The target is an AMP-activated protein kinase glycogen-binding domain-containing protein from the PVC group.

Target sequence: MAQKKNNVRRRRVVFEYEADPGSEVYVAGSFNDWKENAKKLKDQDGEGHFKATAMIPLGTHEYKFKVSGKWCIDPNNPNISKNCHGTLNNVLIVE

Starting nanobody binder, numbered sequentially along its chain: QVQLVESGGALVQPGGSLRLSCAASGFTFSRYGVSWYRQAPGKEREWVAAISSKGGRTSYEDSVKGRFTISRDDARNTVYLQMNSLKPEDTAVYYCARGWYDDTRNAAYWGQGTQVTVSS

Here is the predicted structure of the unmutated complex.
Amino acid sequence: MAQKKNNVRRRRVVFEYEADPGSEVYVAGSFNDWKENAKKLKDQDGEGHFKATAMIPLGTHEYKFKVSGKWCIDPNNPNISKNCHGTLNNVLIVE
Amino acid sequence: QVQLVESGGALVQPGGSLRLSCAASGFTFSRYGVSWYRQAPGKEREWVAAISSKGGRTSYEDSVKGRFTISRDDARNTVYLQMNSLKPEDTAVYYCARGWYDDTRNAAYWGQGTQVTVSS
Repeated sequence: MAQKKNNVRRRRVVFEYEADPGSEVYVAGSFNDWKENAKKLKDQDGEGHFKATAMIPLGTHEYKFKVSGKWCIDPNNPNISKNCHGTLNNVLIVE
Repeated sequence: QVQLVESGGALVQPGGSLRLSCAASGFTFSRYGVSWYRQAPGKEREWVAAISSKGGRTSYEDSVKGRFTISRDDARNTVYLQMNSLKPEDTAVYYCARGWYDDTRNAAYWGQGTQVTVSS
């Protein structure tokens, strides 16, 4: 069923990733049509603690991080899925 | 320079146990998760297990759940893979990698690997 209401419920989700300072970190997933450069995580204090906040619709989503050009799984979310090609995604359930 | 060195591979009987080690250097170990992968003859390298940077989260490929345990010792900059109830299908070269990649072809930092052979 196609969703048609502009008041689809959303939740504030914080995405976090640890990497070397100076890394480029993005999050992509079903919630942003897998646009790999659309949501950049920020290392506010330069210590390698990358964060971004997004408003994510209720439901089940898949995501992963792009870290200096390479696709990485969020190690702090053990909920994963594996597609028919053997690639992994994290699963995010927004309730 | 980032370096990961696997050790502990051996020939073991079916049903046996083995503990692999992954010694890391050249980076802030406590900041990163670490993953184990394996590659059997004639097969693609596949993900086996992952542990988060703080060690509070672990993940396993379905075929090893309940038999393998990943752990880390940040004081020794080392990740372990305890393998119990080993089966012939566990025969492979085992690799550790810094981080956890969605596709094994994208891993940036591989060790040399350690051979595990499960055979009578």

All structures and binding outcomes described here are computed predictions rather than measurements.

The first round sets binder Trp100 to Phe, in CDR3, against the starting design, and the prediction is a tie. Trp100 forms a backbone hydrogen bond with target Ile73 and rests against target Ile73, Pro75, Ile80 and Leu88. The smaller ring keeps all of this except Pro75, while binder Tyr32 loses contact with target Ala19 and the backbone of target Asp20. This nonpolar patch apparently does not require an indole. The starting design remains the current lead.

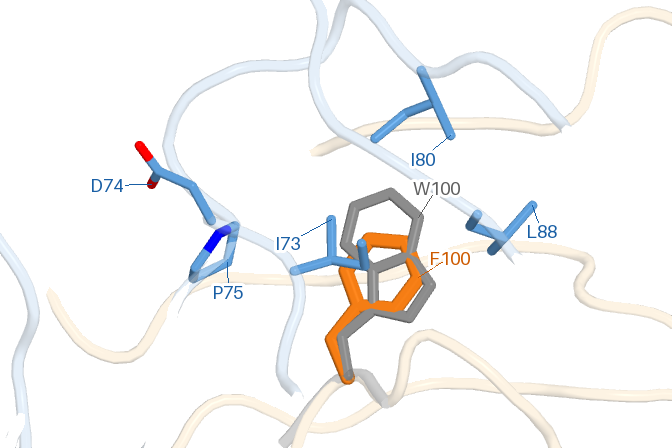
Binder Trp100 to Phe, with the old side chain in gray, the new one in orange and target Ile73, Asp74, Pro75, Ile80 and Leu88 in blue. Here and below, any dashes link polar atoms that lie close in one sampled model; some don't hold up in repeat predictions, and the text doesn't count them.

If the swap is instead Trp100 to Leu, predicted binding improves. Leucine retains the backbone hydrogen bond and packing with target Ile73 but gives up target Pro75, Ile80 and Leu88. A compact aliphatic group may sit more comfortably here, although the reduced contacts do not themselves explain the gain. This variant becomes the current lead, and Leu100 is carried forward.

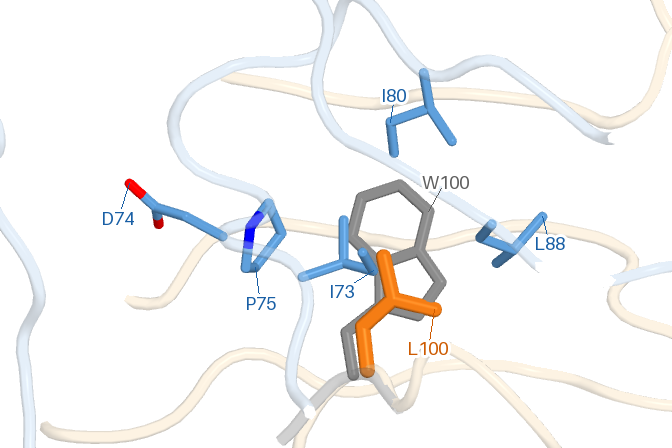
Binder Trp100 to Leu, beside target Ile73, Asp74, Pro75, Ile80 and Leu88.

Owing to Ser59 to Ala, in the binder's CDR2, the modelled complex weakens. Both residues lie against target Pro78, so the contacts leave the cost of removing the hydroxyl unexplained. Ser59 stays.

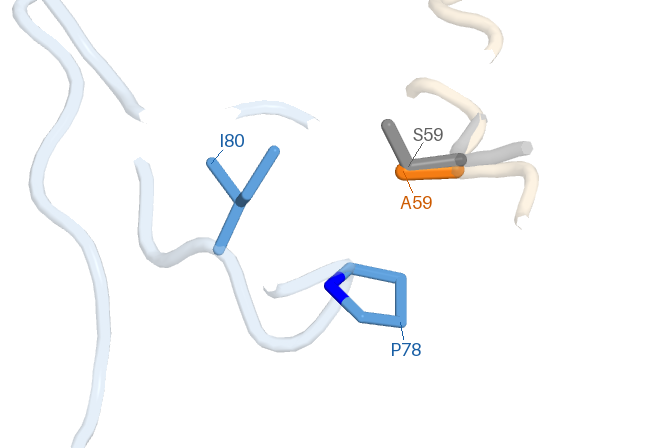
Binder Ser59 to Ala, with target Pro78 and Ile80.

Between binder Arg31 to Asn, in CDR1, and the current lead, the predicted advantage goes to the lead. The long arginine side chain hydrogen-bonds to the backbone of target Glu47, whereas asparagine only grazes target Glu18. Reach and positive charge probably both suit this acidic part of the target, and Arg31 is kept.

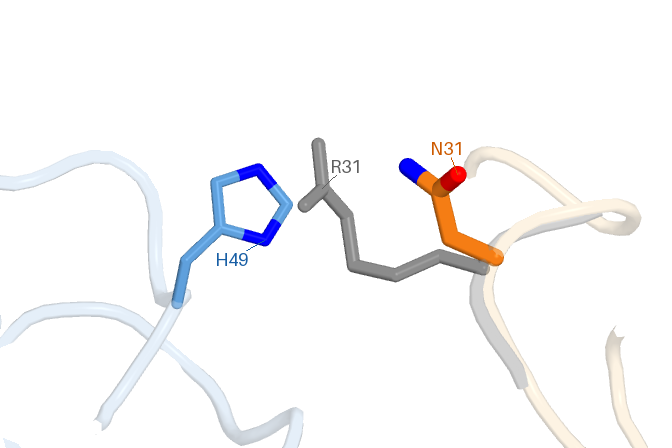
Binder Arg31 to Asn near target His49, with the earlier binder superimposed on the new pose.

If binder Asp103 is changed to Thr, in CDR3, binding is expected to be essentially untouched. Either residue makes only glancing contact with target Thr87, which suggests that the charge here contributes little. The swap is not adopted.

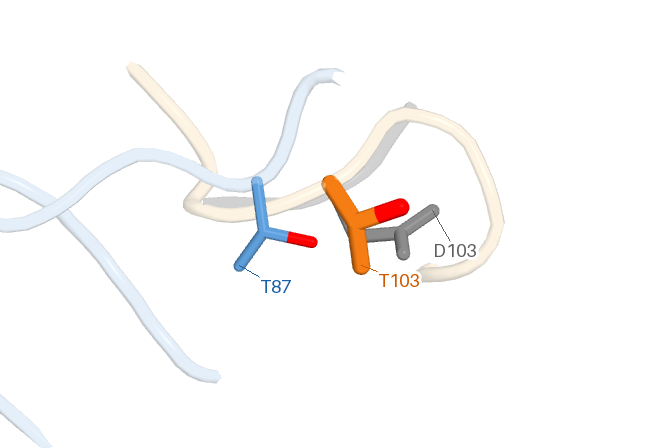
Binder Asp103 to Thr, next to target Thr87.

With binder Tyr101 to Ile, also in CDR3, the predicted complex weakens sharply. Tyr101 lies against Cys72 in a target strand, but the variant cannot be placed reliably on the target, so its contacts are unknown. A shorter, branched side chain may be a poor substitute for the flat ring. Tyr101 is retained.

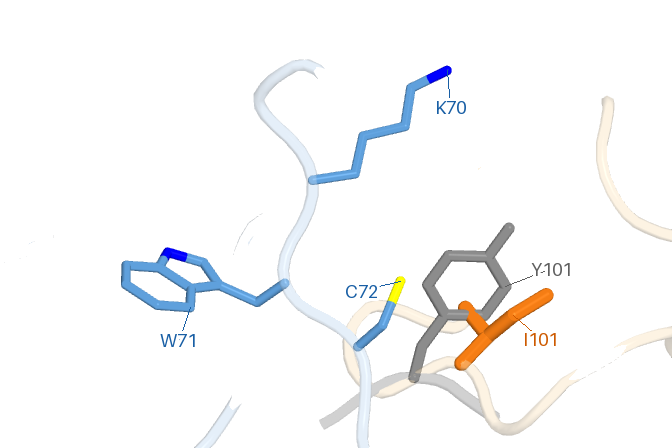
Binder Tyr101 to Ile, with target Lys70, Trp71 and Cys72.

The next round compares binder Arg31 to Asn plus Leu100 to Gly with the current lead, and the prediction favors the lead by a wide margin. In the lead, these positions bond to the backbone of target Glu47 and engage target Ile73, respectively; the variant has no dependable binding geometry. Glycine removes the nonpolar side chain and may loosen CDR3, plausibly compounding the penalty seen with Asn31 alone.

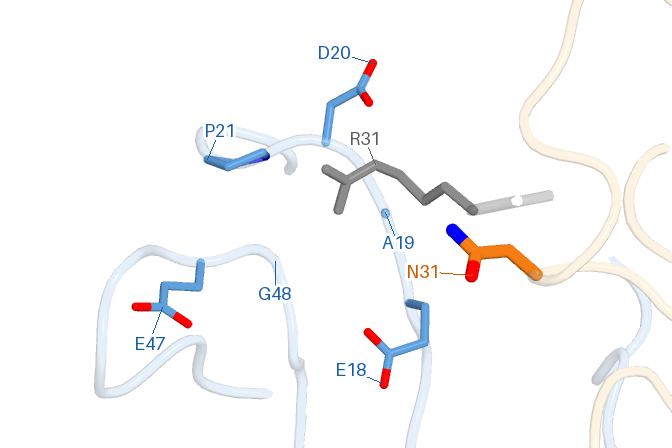
Binder Arg31 to Asn in the Gly100 variant, with target Glu18, Ala19, Asp20, Pro21, Glu47 and Gly48.

If binder Arg31 to Asn is paired with Leu100 to Asp, predicted binding is severely compromised. The same contacts with target Glu47 and Ile73 are at stake, and again no trustworthy arrangement emerges. Burying a carboxylate against a nonpolar patch is generally costly, which could explain why this pair fares worse than Asn31 alone. Neither pair is carried forward.

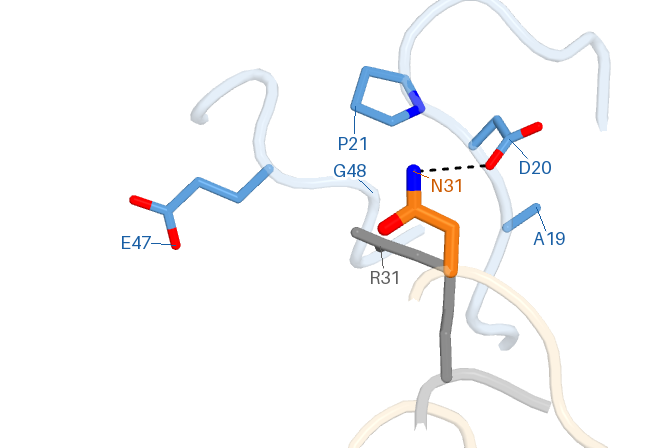
Binder Arg31 to Asn in the Asp100 variant, with target Ala19, Asp20, Pro21, Glu47 and Gly48.

After binder Arg57 to Asn, in CDR2, the computed complex holds about as well as before. Arginine lies along Asn76 and Pro78 in a target loop. Asparagine preserves both contacts and adds a hydrogen bond to the backbone of target Asn76, without evident benefit. A positive charge seems dispensable here, and the current lead is unchanged.

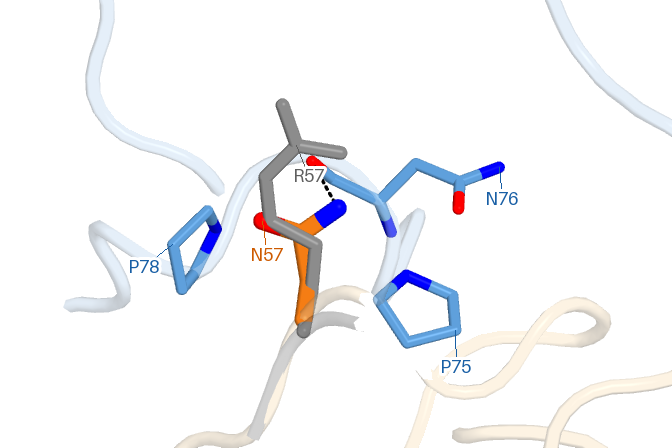
Binder Arg57 to Asn, beside target Pro75, Asn76 and Pro78.

For binder Gly33 to Asp in CDR1 and Ser52 to Thr in CDR2, taken together against the current lead, the predicted advantage lies heavily with the lead. Gly33 just brushes target Pro75, and Ser52 sits against target Asn76. Both replacements add bulk near this loop and may crowd it, but the variant's placement is too uncertain to show this, and neither swap can be blamed individually.

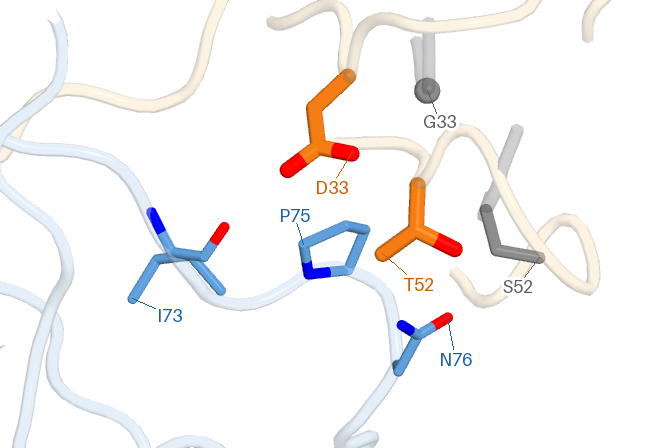
Binder Gly33 to Asp and Ser52 to Thr, with target Ile73, Pro75 and Asn76.

If binder Tyr32 to Lys in CDR1 accompanies Asp102 to Ile in CDR3, binding is expected to suffer greatly. Tyr32 touches and hydrogen-bonds to target Asp20. Asp102 forms a salt bridge with target Lys64, makes backbone hydrogen bonds with target Trp71 and Leu88, and nestles among target Lys64, Trp71, Ile73 and Thr87. The variant finds no convincing docked position. Loss of the phenol, the carboxylate or both could be responsible, and the lead keeps both.

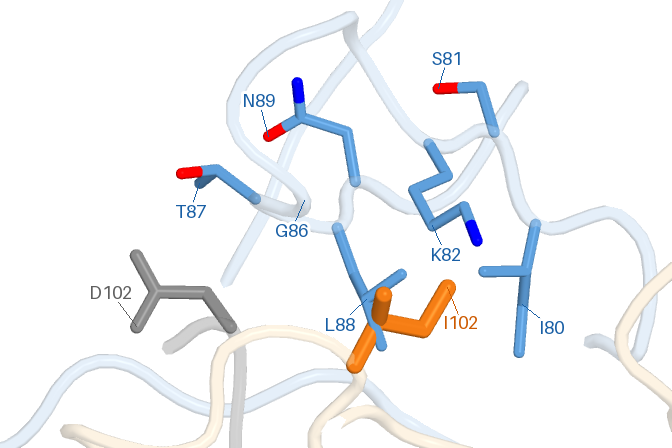
Binder Asp102 to Ile, with the variant superimposed on the earlier pose, near target Ile80, Lys82, Gly86, Thr87 and Leu88.

Owing to binder Ser52 to Val together with Tyr101 to Phe, the modelled complex becomes much weaker. The original residues meet target Asn76 and Cys72, respectively, and the new contacts cannot be assigned with confidence. Each swap removes a hydroxyl, and valine also adds branching beside the target loop. The cause is unresolved, but an aromatic ring at binder position 101 is not enough to protect this pair.

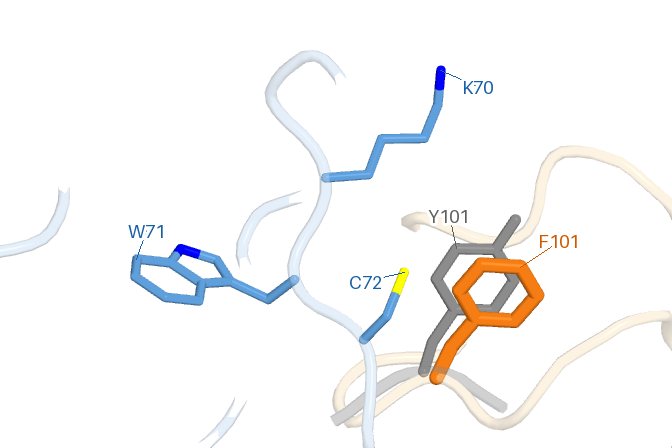
Binder Tyr101 to Phe, with target Lys70, Trp71 and Cys72.

Binder Ser52 to Leu plus Leu100 to Tyr, weighed against the current lead, leaves the lead far ahead in predicted binding. No reliable structure shows what replaces the contacts with target Asn76 and Ile73. Since Trp and Phe both dock at binder position 100, bulk at position 52 is a reasonable suspect, although the tyrosine hydroxyl could also be unwelcome on the nonpolar patch.

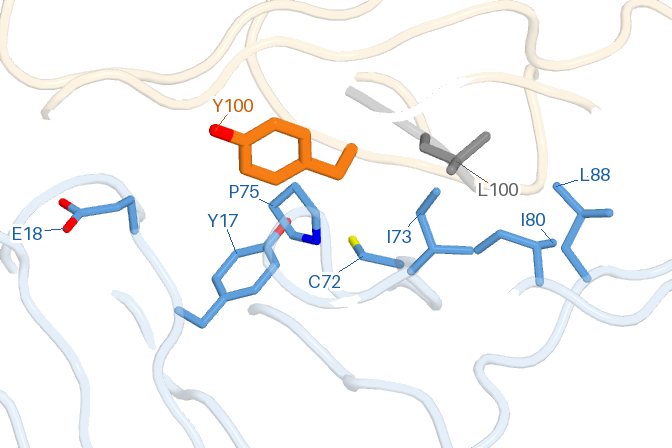
Binder Leu100 to Tyr, among target Tyr17, Glu18, Cys72, Ile73, Pro75, Ile80 and Leu88.

If binder Ser53 to Tyr, in CDR2, is combined with Tyr101 to Val, predicted binding falls steeply. Ser53 only skims target Glu18 and Asn76, whereas tyrosine presses on both and hydrogen-bonds to the latter; binder Lys54 also gains a salt bridge with target Glu16. Val101, however, loses target Cys72 and scarcely reaches target Trp71. The result resembles that of Ile101, suggesting that added CDR2 contacts cannot offset a small branched residue here, though the swaps are not tested separately. Both are dropped.

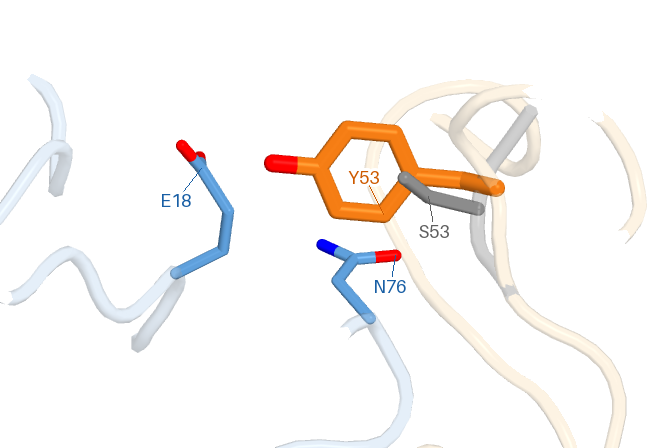
Binder Ser53 to Tyr beside target Glu18 and Asn76, with the earlier binder superimposed on the new pose.

With binder Val34 to Met in CDR1 and Ser52 to Gly, the predicted complex strengthens. Neither residue at position 34 contacts the target consistently. Gly52 trades serine's packing on target Asn76 for a light touch on target Pro75 and Asn76. Meanwhile, binder Lys54 gains a salt bridge with target Glu16, settles against target Asn76 and bonds to it through its own backbone, while binder Arg57 releases target Pro78. Glycine may give CDR2 room to reseat, consistent with the poor results of pairs carrying larger residues at 52, but Met34 could also act from within the fold. Both swaps enter the current lead.

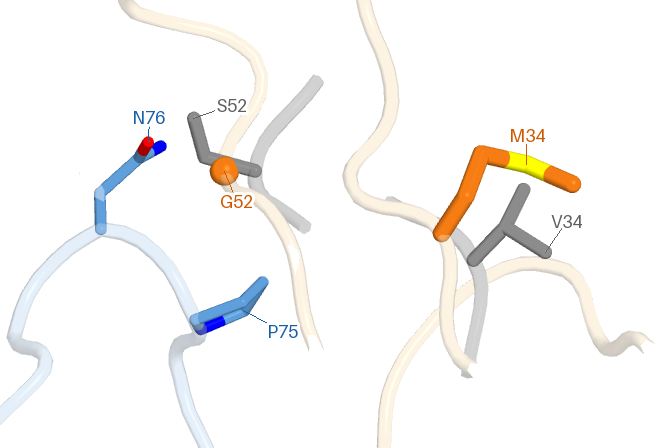
Binder Val34 to Met and Ser52 to Gly, with target Pro75 and Asn76.

Comparing binder Tyr101 to Arg with this lead gives the predicted advantage to the lead. Arginine leaves target Cys72 and lies against target Lys70, where the neighboring positive charges probably repel. Binder Asp102 also exchanges its backbone-to-backbone hydrogen bond with target Leu88 for a different bond to that backbone. Tyr101 stays.

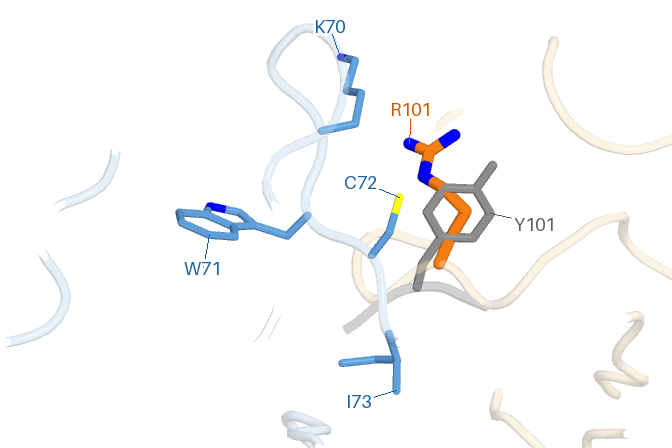
Binder Tyr101 to Arg, with target Lys70, Trp71, Cys72 and Ile73.

If binder Asp102 is changed to Val, binding is predicted to be compromised. Valine keeps the backbone hydrogen bonds with target Trp71 and Leu88 and extends the existing packing to target Cys72, but cannot form the salt bridge with target Lys64. Elsewhere, binder Arg57 regains target Pro78 and binder Tyr32 loses target Ala19. The charge pair appears to be worth more than the added nonpolar contact, and Asp102 is kept.

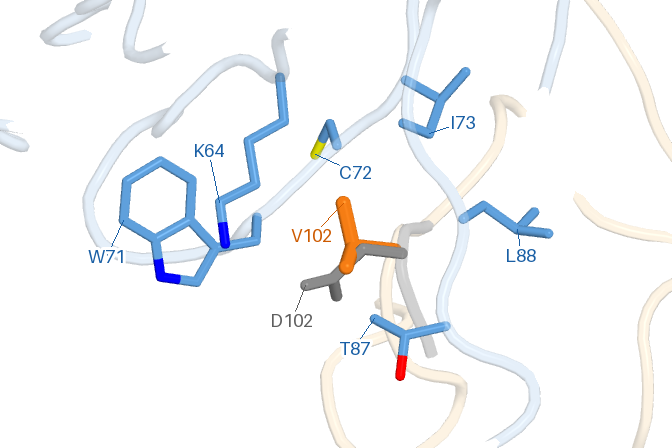
Binder Asp102 to Val, among target Lys64, Trp71, Cys72, Ile73, Thr87 and Leu88.

Following binder Arg57 to Ala and, in CDR3, Ala108 to Thr, the modelled complex remains about as stable as before. Ala57 loses the hydrogen bond to the backbone of target Asn76 but still touches that residue and picks up target Pro78. Position 108 makes only marginal contact with target Lys70 in either form. Both sites seem tolerant, and neither swap is adopted.

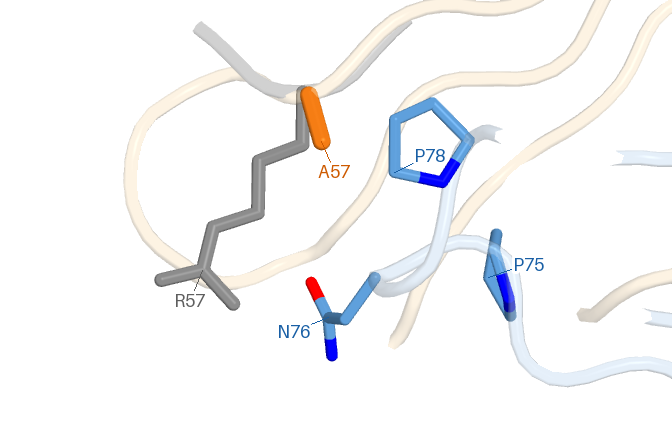
Binder Arg57 to Ala, beside target Pro75, Asn76 and Pro78.

The best design overall carries Val34 to Met, Ser52 to Gly and Trp100 to Leu. It is predicted to bind far better than the starting design, and its interface is modelled with confidence.

Final sequence: QVQLVESGGALVQPGGSLRLSCAASGFTFSRYGMSWYRQAPGKEREWVAAIGSKGGRTSYEDSVKGRFTISRDDARNTVYLQMNSLKPEDTAVYYCARGLYDDTRNAAYWGQGTQVTVSS

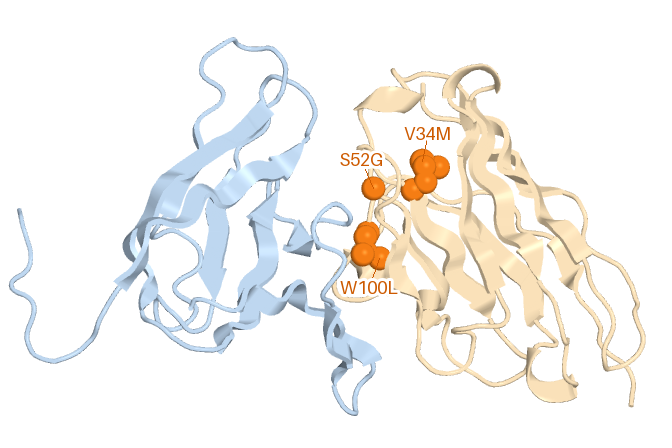
The whole final complex, with the target in pale blue, the binder in pale orange and the side chains that differ from the start as orange spheres.

The predictions favor a binder whose CDR3 positions 100 to 102 lie along the target, with backbone hydrogen bonds to target Trp71, Ile73 and Leu88. Position 100 does best with a moderately sized nonpolar side chain, leucine, which meets target Ile73 and Leu88 in the final model. Position 101 favors tyrosine against target Cys72, and position 102 favors a carboxylate facing target Lys64.

In CDR1, the long, positive Arg31 is preferred, pairing with target Glu18 and reaching the backbone of target Glu47. In CDR2, Ser59 is favored over alanine beside target Pro78, and Gly52, tested only with Met34, accompanies the engagement of binder Lys54 with target Glu16 and Asn76. Binder Tyr32 and Arg98 hold target Asp20, binder Ser53 bonds to target Asn76, and the binder's framework places Trp47 on target Ile80 and Leu88 and Glu61 opposite target Lys82, although no round isolates these contributions. Binder positions 57, 103 and 108 tolerate the swaps tried.

The predictions disfavor isoleucine at binder position 101, a positive charge there beside target Lys70, and loss of the acid at binder position 102. On the less direct evidence of paired swaps, they also argue against glycine or aspartate at 100, valine at 101, and side chains larger than serine at 52.